# Antibody mutations against a Paracoccaceae cysteine-rich secretory protein

The target was a cysteine-rich secretory protein family protein from Paracoccaceae.

Target sequence: MLKQVLAGIFVAAMSLGATSVDANSARDVAQLTNTYRANHGLPPLKVSSLLERVAAKHGKDMYRHGYFSHKGSDGSRVSQRARRSGYRYCYIAENIAMGHRSPNEVLKGWINSRPHRKTLLTKNAAEIGVIREKGDIWVMVVGQPGC

Starting Fv, with VH and VL each numbered sequentially: VH: QVQLVQSGAEVKKPGSSVKVSCKASGGNIFEYPISWVRQAPGQGLEWMGWIDPSLFGFNYAQKFQGRVIITADESSNTAYMELNSLKSEDTAVYYCAKGANLYSDDGGYSTNFVLSIWGQGTMVTVSS VL: DIVLTQTPLSLPVSLGDQASISCRSSQSLLYGRRYNGLHWYLQKPGQSPKLLIYKVSNRFSGVPDRFSGSGSGTDFTLKISRVEAEDLGVYFCSQDGRLFRVTFGAGTKLELK

The predicted pose of the binder on its target:
């Protein structure tokens, strides 16, 4: 009884509290990224719905066409995809991942990879968009708007 | 030219685990995906999974989900395949194989799972 | 998972014969308009497999032009215009289509009559 009541409360608290990291949530990756940045003295990245859309289009393209690459099925890179979506950037960068089922696994793995860690800790970005697509595909795009 | 050299043959008891290594030379293992494929004696090829360290991706065949762990270590330039809860039907030669980024005219995207270079294989025998 | 069915499973030949091996996929490998993820490998006796053909019809480096691949969608063919002794072994098709999971056909053993 207490475990089931605590499980009900715990599920609500996990959904609302800092200890409730949802393994399937792209917004949790954005939050974990900002926690990691704060630990390195960097300002948080603001979630951008436009960058989420940029990420989502690439994630869907990868799932639909059965490939895993920064290069889209049409040959595009994140810079071209961002421009097509109306994101005028001074800086743009992308991390992808596949097969990981939790935000913590994704973030930890990116931290332990120098190129991916560089994207997480960039001083050149102000905004972030993260999406989890079918097939356990994760796409993170960071950018500096206003150019 | 990249070469893949695997660890030596192993004899294991049922219920145990095996960890096979695949060391790259002539290239950096973090620059391309690595697949693991096994072949039981007299049988065909069975893909187990892959890892792409450069893009931070992996996937496993459904049959091995929950039993296989594929990893890569940049400092040793080595990929690993660990198979847990071994059964006699896991007796096979285990291969690592390097993916290639090969274009065709029809898309302009890479094919990460075309297995261009194969290791020599590692015989794993599971018997009591 | 996508099932690949190879026929025949055994193909006895004489040297100099033309050989043809079929691979049929349980689902189309032409996802969208741009991609056929069908590949061919040869495993000679006592050796690791080697890549022959990628993306249906592209010969890998060093593969003789007597090897050709064709097909689309669900039906694919590997042809050898004149079989040589070095071509003997087991041929596998593979696919890397949806969900980034690779599957292989059961193999076709090319052997002398």
């Amino acid at each position: 009884m207490l475990k089931q009541v605590l499980a009900g409360i715990f599920v609500a608290a996990m959904s609302l509290g800092a200890t409730s990291v949802d393994a399937n949530s792209a917004r949790d990756v954005a939050q974990l990224t900002n926690t990691y940045r704060a630990n390195h003295g960097l300002p948080p990245l603001k979630v951008s719905s436009l960058l989420e859309r940029v990420a989502a289009k690439h994630g869907k393209d990868m799932y639909r066409h059965g490939y895993f690459s920064h290069k889209g099925s049409d040959g595009s890179r994140v810079s071209q995809r961002a421009r097509r979506s109306g994101y005028r950037y001074c800086y743009i960068a992308e991390n992808i991942a596949m097969g990981h089922r939790s935000p913590n696994e994704v973030l930890k793995g990116w931290i332990n990879s120098r190129p991916h860690r560089k994207t997480l800790l960039t001083k050149n970005a102000a905004e972030i968009g993260v999406i989890r697509e079918k097939g356990d595909i994760w796409v993170m795009v960071v950018g500096q708007p206003g150019c | 030219q990249v070469q893949l050299v695997q660890s030596g043959a192993e004899v294991k008891k049922p219920g145990s685990s095996v960890k096979v290594s695949c060391k790259a030379s002539g290239g950096n293992i973090f620059e391309y995906p690595i697949s693991w494929v096994r072949q039981a004696p007299g049988q065909g090829l069975e893909w187990m999974g892959w890892i792409d360290p450069s893009l931070f991706g992996f996937n496993y065949a459904q049959k091995f989900q929950g039993r296989v762990i594929i990893t890569a270590d940049e400092s040793s330039n080595t990929a690993y395949m660990e198979l847990n809860s071994l059964k006699s039907e896991d007796t096979a030669v285990y291969y690592c194989a390097k993916g290639a980024n090969l274009y065709s005219d029809d898309g302009g995207y890479s094919t990460n799972f075309v297995l261009s270079i194969w290791g020599q294989g590692t015989m794993v025998t599971v018997s009591s | 998972d996508i099932v690949l069915t190879q026929t025949p499973l055994s193909l006895p030949v004489s040297l100099g014969d033309q050989a043809s091996i079929s691979c049929r996929s349980s689902q189309s490998l032409l996802y969208g308009r741009r991609y056929n993820g069908l590949h061919w490998y040869l495993q000679k006796p006592g050796q690791s497999p080697k890549l022959l053909i990628y993306k249906v019809s592209n010969r890998f480096s060093g593969v003789p032009d007597r090897f050709s691949g064709s097909g689309s969608g669900t039906d694919f063919t590997l042809k050898i215009s004149r079989v040589e002794a070095e071509d003997l072994g087991v041929y596998f098709c593979s696919q890397d289509g949806r969900l980034f999971r690779v599957t292989f056909g059961a193999g076709t053993k090319l052997e002398l009559k």

All structures and outcomes here were computed, and none was tested experimentally.

## VH glycine 108 to arginine, VL leucine 99 to proline

These CDR-H3 and CDR-L3 mutations left predicted binding about the same, so the starting design remained the reference. VH Arg108 only grazed target Ser73, where glycine had made no steady contact. VL Pro99 loosened the leucine's packing against target Tyr63, and VH Tyr109 stopped packing against target Ser73.

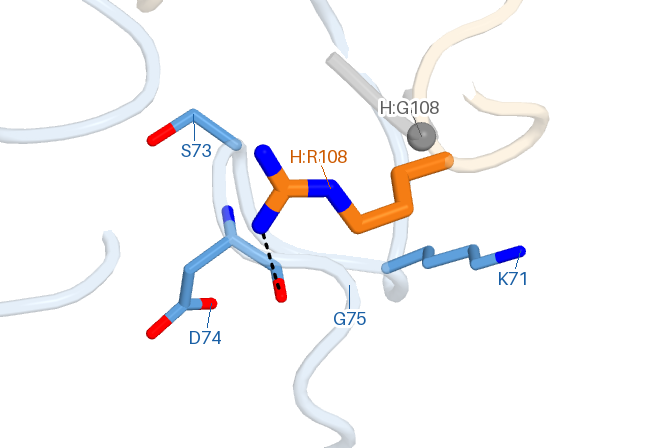
VH glycine 108 to arginine near target Ser73 and Asp74, with old side chains gray, new ones orange and target residues blue. The close-ups each come from a single predicted structure, whose polar contacts are dashed; the text goes by what most predictions agree on, which may be fewer bonds.

## VH phenylalanine 56 to valine, VL leucine 30 to valine

This candidate was expected to be a stronger binder and became the reference. In CDR-H2, valine kept the phenylalanine's packing against target Ala97, Gly109 and Trp110 and its backbone hydrogen bond with Met98, while trading His100 for His116. A compact hydrophobic group may fit better here. VL residue 30, in CDR-L1, made no steady contact either way, but neither mutation was tested alone.

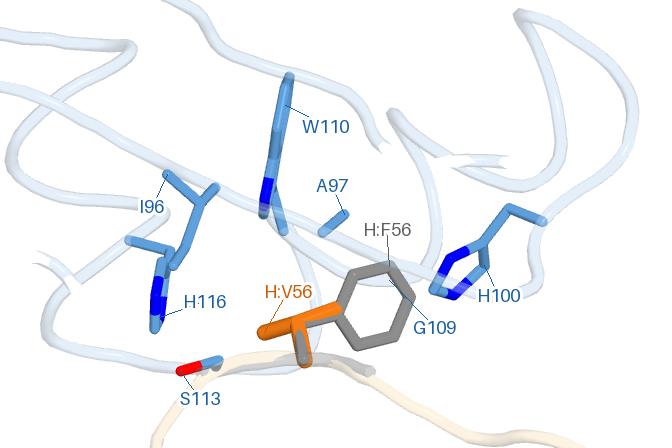
VH phenylalanine 56 to valine among target Ala97, Trp110 and His116.

## VH leucine 55 to aspartate, VH glycine 57 to asparagine

Predicted binding was far weaker with this CDR-H2 pair, and no reliable complex emerged. VH Leu55 had rested against target Phe68 and Ile96, while VH Gly57 had brushed Phe68 and Met98. Either a charge on that hydrophobic surface or the loss of glycine's flexibility could have been responsible.

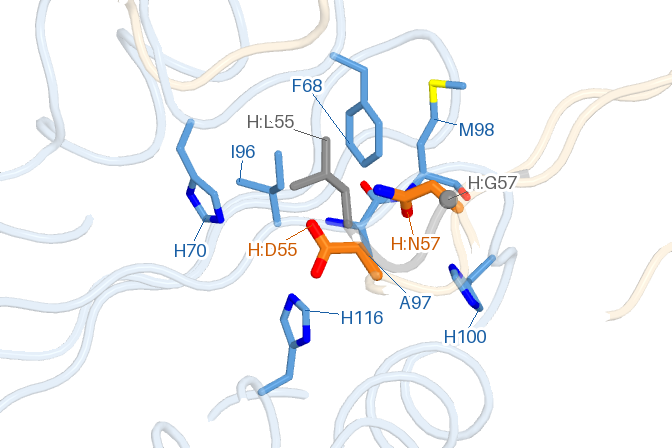
VH leucine 55 to aspartate and glycine 57 to asparagine, overlaid on the reference pose near target Phe68, Ile96 and Met98.

## VH leucine 55 to isoleucine

This candidate was expected to be a much weaker binder, and its placement was uncertain. Isoleucine matches leucine in size and hydrophobicity but branches closer to the backbone, suggesting that shape mattered against target Phe68 and Ile96.

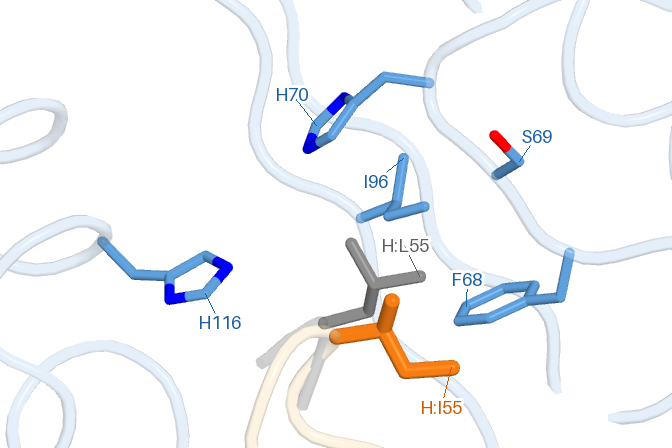
VH leucine 55 to isoleucine beside target Phe68 and Ile96.

## VH leucine 55 to methionine, VH valine 56 to threonine, VH phenylalanine 58 to leucine

Together, these CDR-H2 mutations made predicted binding far weaker, with no dependable pose. All replaced residues that had packed against the target, including VH Phe58, which had lain against Gly99 and His100 and shared a backbone hydrogen bond with Met98. Their individual costs could not be separated.

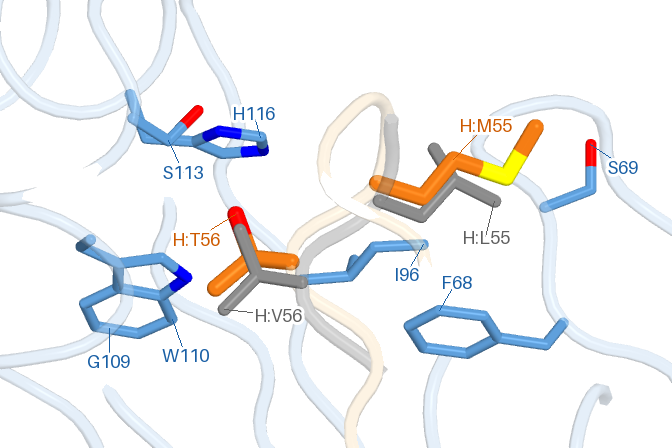
VH leucine 55 to methionine and valine 56 to threonine near target Phe68, Ile96 and Trp110.

## VH serine 54 to lysine

Predicted binding was stronger, and this CDR-H2 mutation joined the reference. Like serine, lysine only skimmed target His116, so its own contacts did not explain the gain. Elsewhere, VL Arg33 formed a hydrogen bond to the backbone of target Ser73.

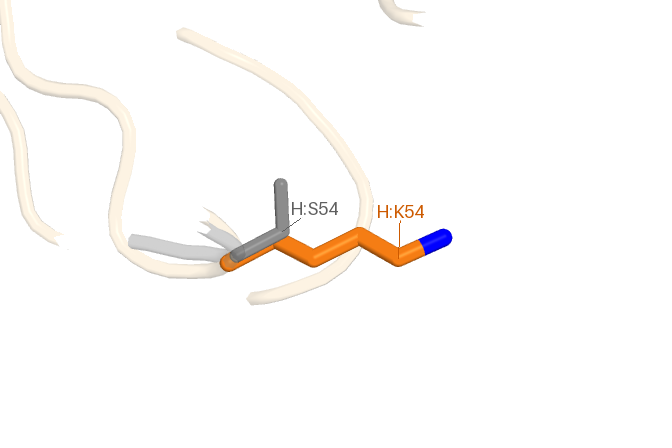
VH serine 54 to lysine, with no target residue close enough to draw.

## VL phenylalanine 100 to glutamate

This CDR-L3 mutation gave much weaker predicted binding and no trustworthy pose. The phenylalanine had packed against target Tyr67, Phe68 and Met98. A carboxylate, which is costly to strip of water, probably could not replace a ring on that aromatic, hydrophobic patch.

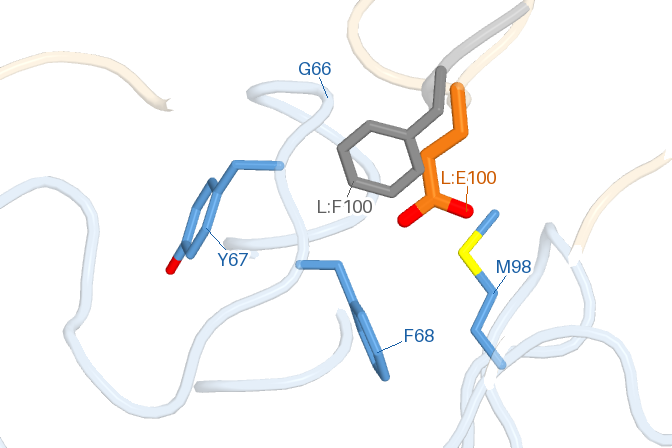
VL phenylalanine 100 to glutamate, overlaid on the reference pose beside target Tyr67, Phe68 and Met98.

## VH glycine 108 to arginine, VL tyrosine 31 to asparagine, VL arginine 33 to asparagine

The candidate was expected to bind about as well as the reference and was not kept. VH Arg108 brushed target Gly72 and Ser73. In CDR-L1, the asparagines gave up the tyrosine's light touch on target His65 and the arginine's hydrogen bond to Ser73, suggesting that neither was essential.

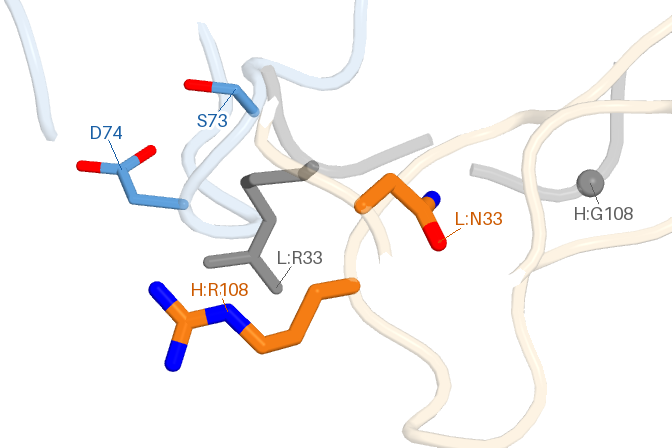
VL arginine 33 to asparagine and VH glycine 108 to arginine near target Ser73 and Asp74.

## VH leucine 55 to alanine

A far weaker binder was predicted. Alanine still packed against target Phe68, and VH Val56 gained packing against Ala97, while VL Arg33 lost its bond to Ser73. These contacts hardly explained so large a drop, although a methyl group presumably filled leucine's space poorly.

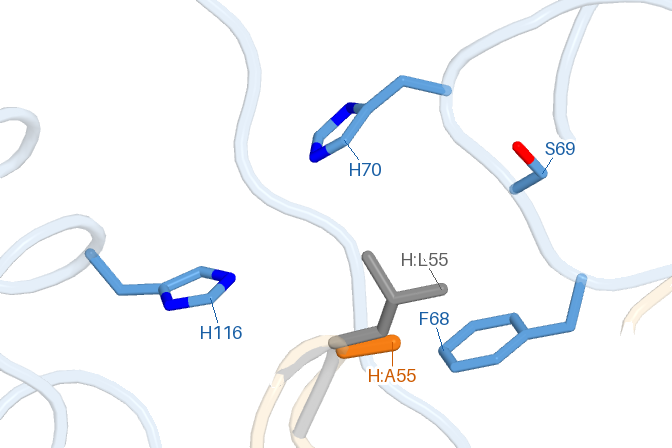
VH leucine 55 to alanine beside target Phe68 and His70.

## VH phenylalanine 30 to arginine, VH tyrosine 109 to threonine

Predicted binding was essentially unchanged, and the reference stood. Neither original residue had held a steady contact in the reference. VH Arg30, in CDR-H1, just reached target Ser113 and Pro115, while VH Thr109, in CDR-H3, packed against Tyr67 without evident benefit.

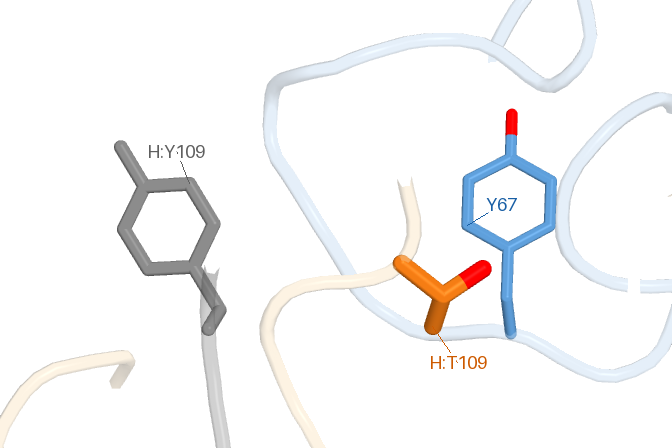
VH tyrosine 109 to threonine beside target Tyr67, with the reference overlaid on the new pose.

## VH phenylalanine 58 to tyrosine, VH tyrosine 109 to lysine

This candidate was expected to be a weaker binder. VH Tyr58 kept the phenylalanine's contacts and added hydrogen bonds to target Glu105 and the Gly99 backbone, while VH Lys109 grazed Lys71 and Gly72. However, the pose shifted and VL Arg33 lost its bond to Ser73. The shift, or repulsion between the lysines, may have outweighed the added bonds.

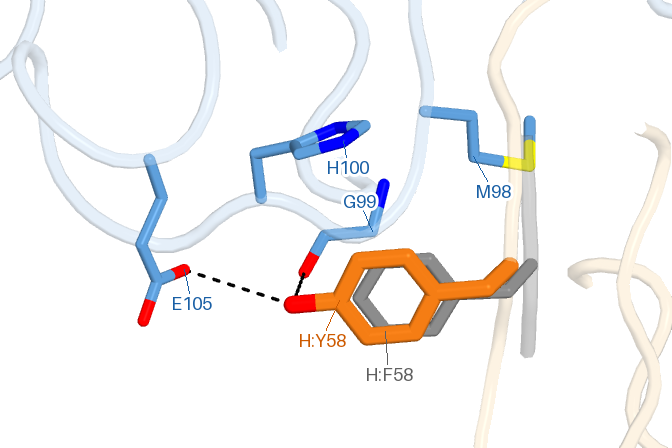
VH phenylalanine 58 to tyrosine near target Gly99, His100 and Glu105.

## VH phenylalanine 30 to arginine, VH proline 53 to glutamine, VH glycine 99 to alanine

This combination strengthened predicted binding and became the reference. VH Arg30 now hydrogen-bonded to target Ser113, which phenylalanine's side chain could not do. VH residues 53 (CDR-H2) and 99 (CDR-H3) made no steady contact before or after. They may have adjusted the loops, since the same arginine had brought no gain in its earlier pairing.

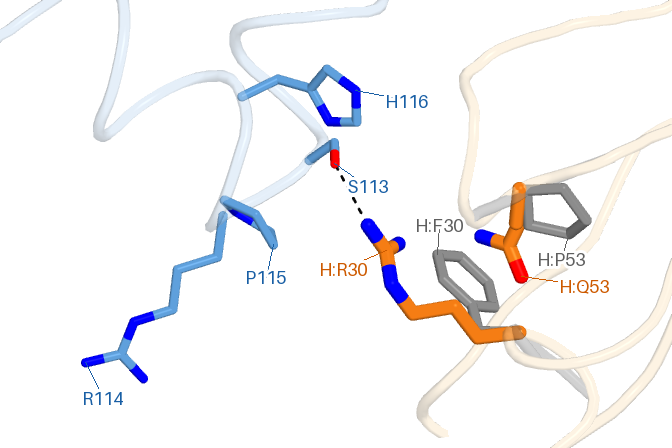
VH phenylalanine 30 to arginine and proline 53 to glutamine near target Ser113 and Pro115.

## VH valine 56 to asparagine, VL arginine 34 to tyrosine

Predicted binding became far weaker. VH Asn56 kept most of the valine's contacts, lost target His116, and both packed against and hydrogen-bonded to His100. In CDR-L1, tyrosine exchanged the arginine's hydrogen bond to the target Gly66 backbone for packing against His65 and Ser73. Losing that bond or placing an amide beside target Trp110 could each have been costly.

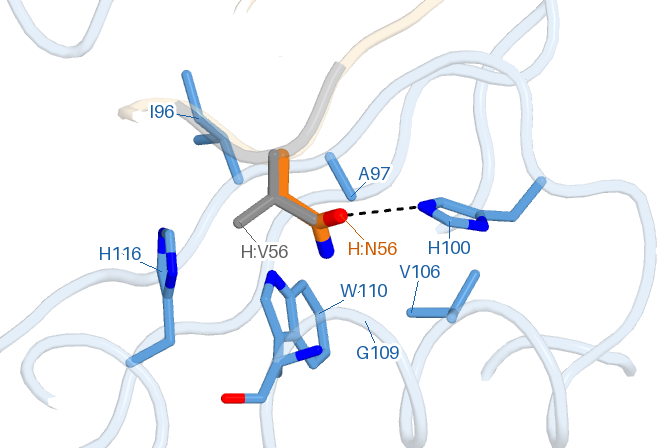
VH valine 56 to asparagine among target His100, Trp110 and His116.

## VH arginine 30 to tyrosine, VH phenylalanine 58 to lysine, VH serine 110 to valine

This candidate was expected to be a weaker binder. VH Tyr30 lost the hydrogen bond to target Ser113, only brushing it and Pro115. VH Lys58 retained the phenylalanine's contacts, and VH Val110, in CDR-H3, newly grazed target Phe68 and Ser69. Added contacts from VH Leu55 to target Ile96 and VH Val56 to His100 apparently did not offset losing the bond or the ring.

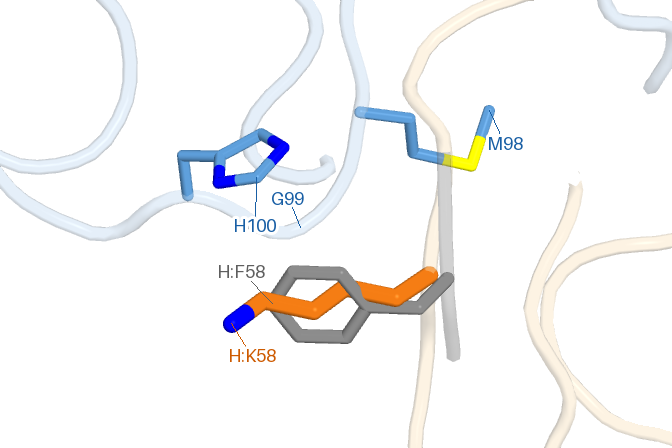
VH phenylalanine 58 to lysine beside target Met98, Gly99 and His100.

## The best design and what the target favored

The best design carried VH Arg30, Gln53, Lys54, Val56 and Ala99, plus VL Val30. It had a confidently modelled interface and was expected to be a much stronger binder than the starting Fv.

Final sequence: VH: QVQLVQSGAEVKKPGSSVKVSCKASGGNIREYPISWVRQAPGQGLEWMGWIDQKLVGFNYAQKFQGRVIITADESSNTAYMELNSLKSEDTAVYYCAKAANLYSDDGGYSTNFVLSIWGQGTMVTVSS VL: DIVLTQTPLSLPVSLGDQASISCRSSQSLVYGRRYNGLHWYLQKPGQSPKLLIYKVSNRFSGVPDRFSGSGSGTDFTLKISRVEAEDLGVYFCSQDGRLFRVTFGAGTKLELK

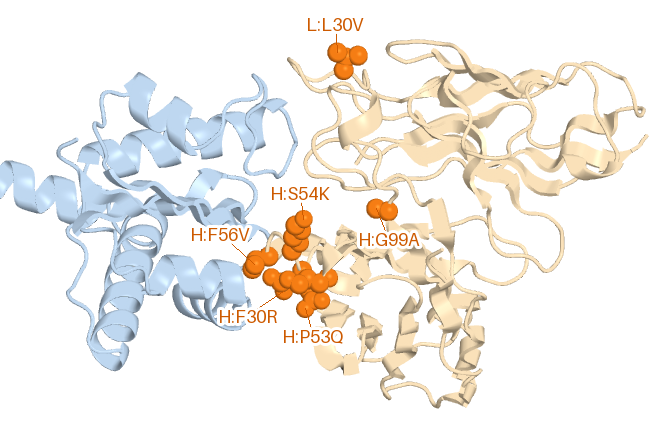
The final complex, with the target pale blue, the binder pale orange and mutated side chains as orange spheres.

The predictions favored a hydrophobic core around target Phe68 and Met98. VH Leu55 and VL Phe100 both packed against Phe68, and VH Trp50 against Met98. VH Val56 and Phe58 hydrogen-bonded to Met98 backbone to backbone, with the compact valine against target Trp110 and the aromatic ring against Gly99 and His100.

Around this core, the favored design used arginines for hydrogen bonds: VH Arg30 to target Ser113, VL Arg34 to the Gly66 backbone, and VL Arg98 to the backbones of Tyr63 and Arg64. It also retained VH Lys54, whose predicted benefit remained unexplained.

The predictions argued most clearly against replacing VH Leu55, even with isoleucine, or putting glutamate at VL 100. Polar residues at VH 56 and replacements for VH Phe58 also fared badly, though always alongside other mutations. Extra hydrogen bonds did not reliably strengthen predicted binding when they came with changes to this core.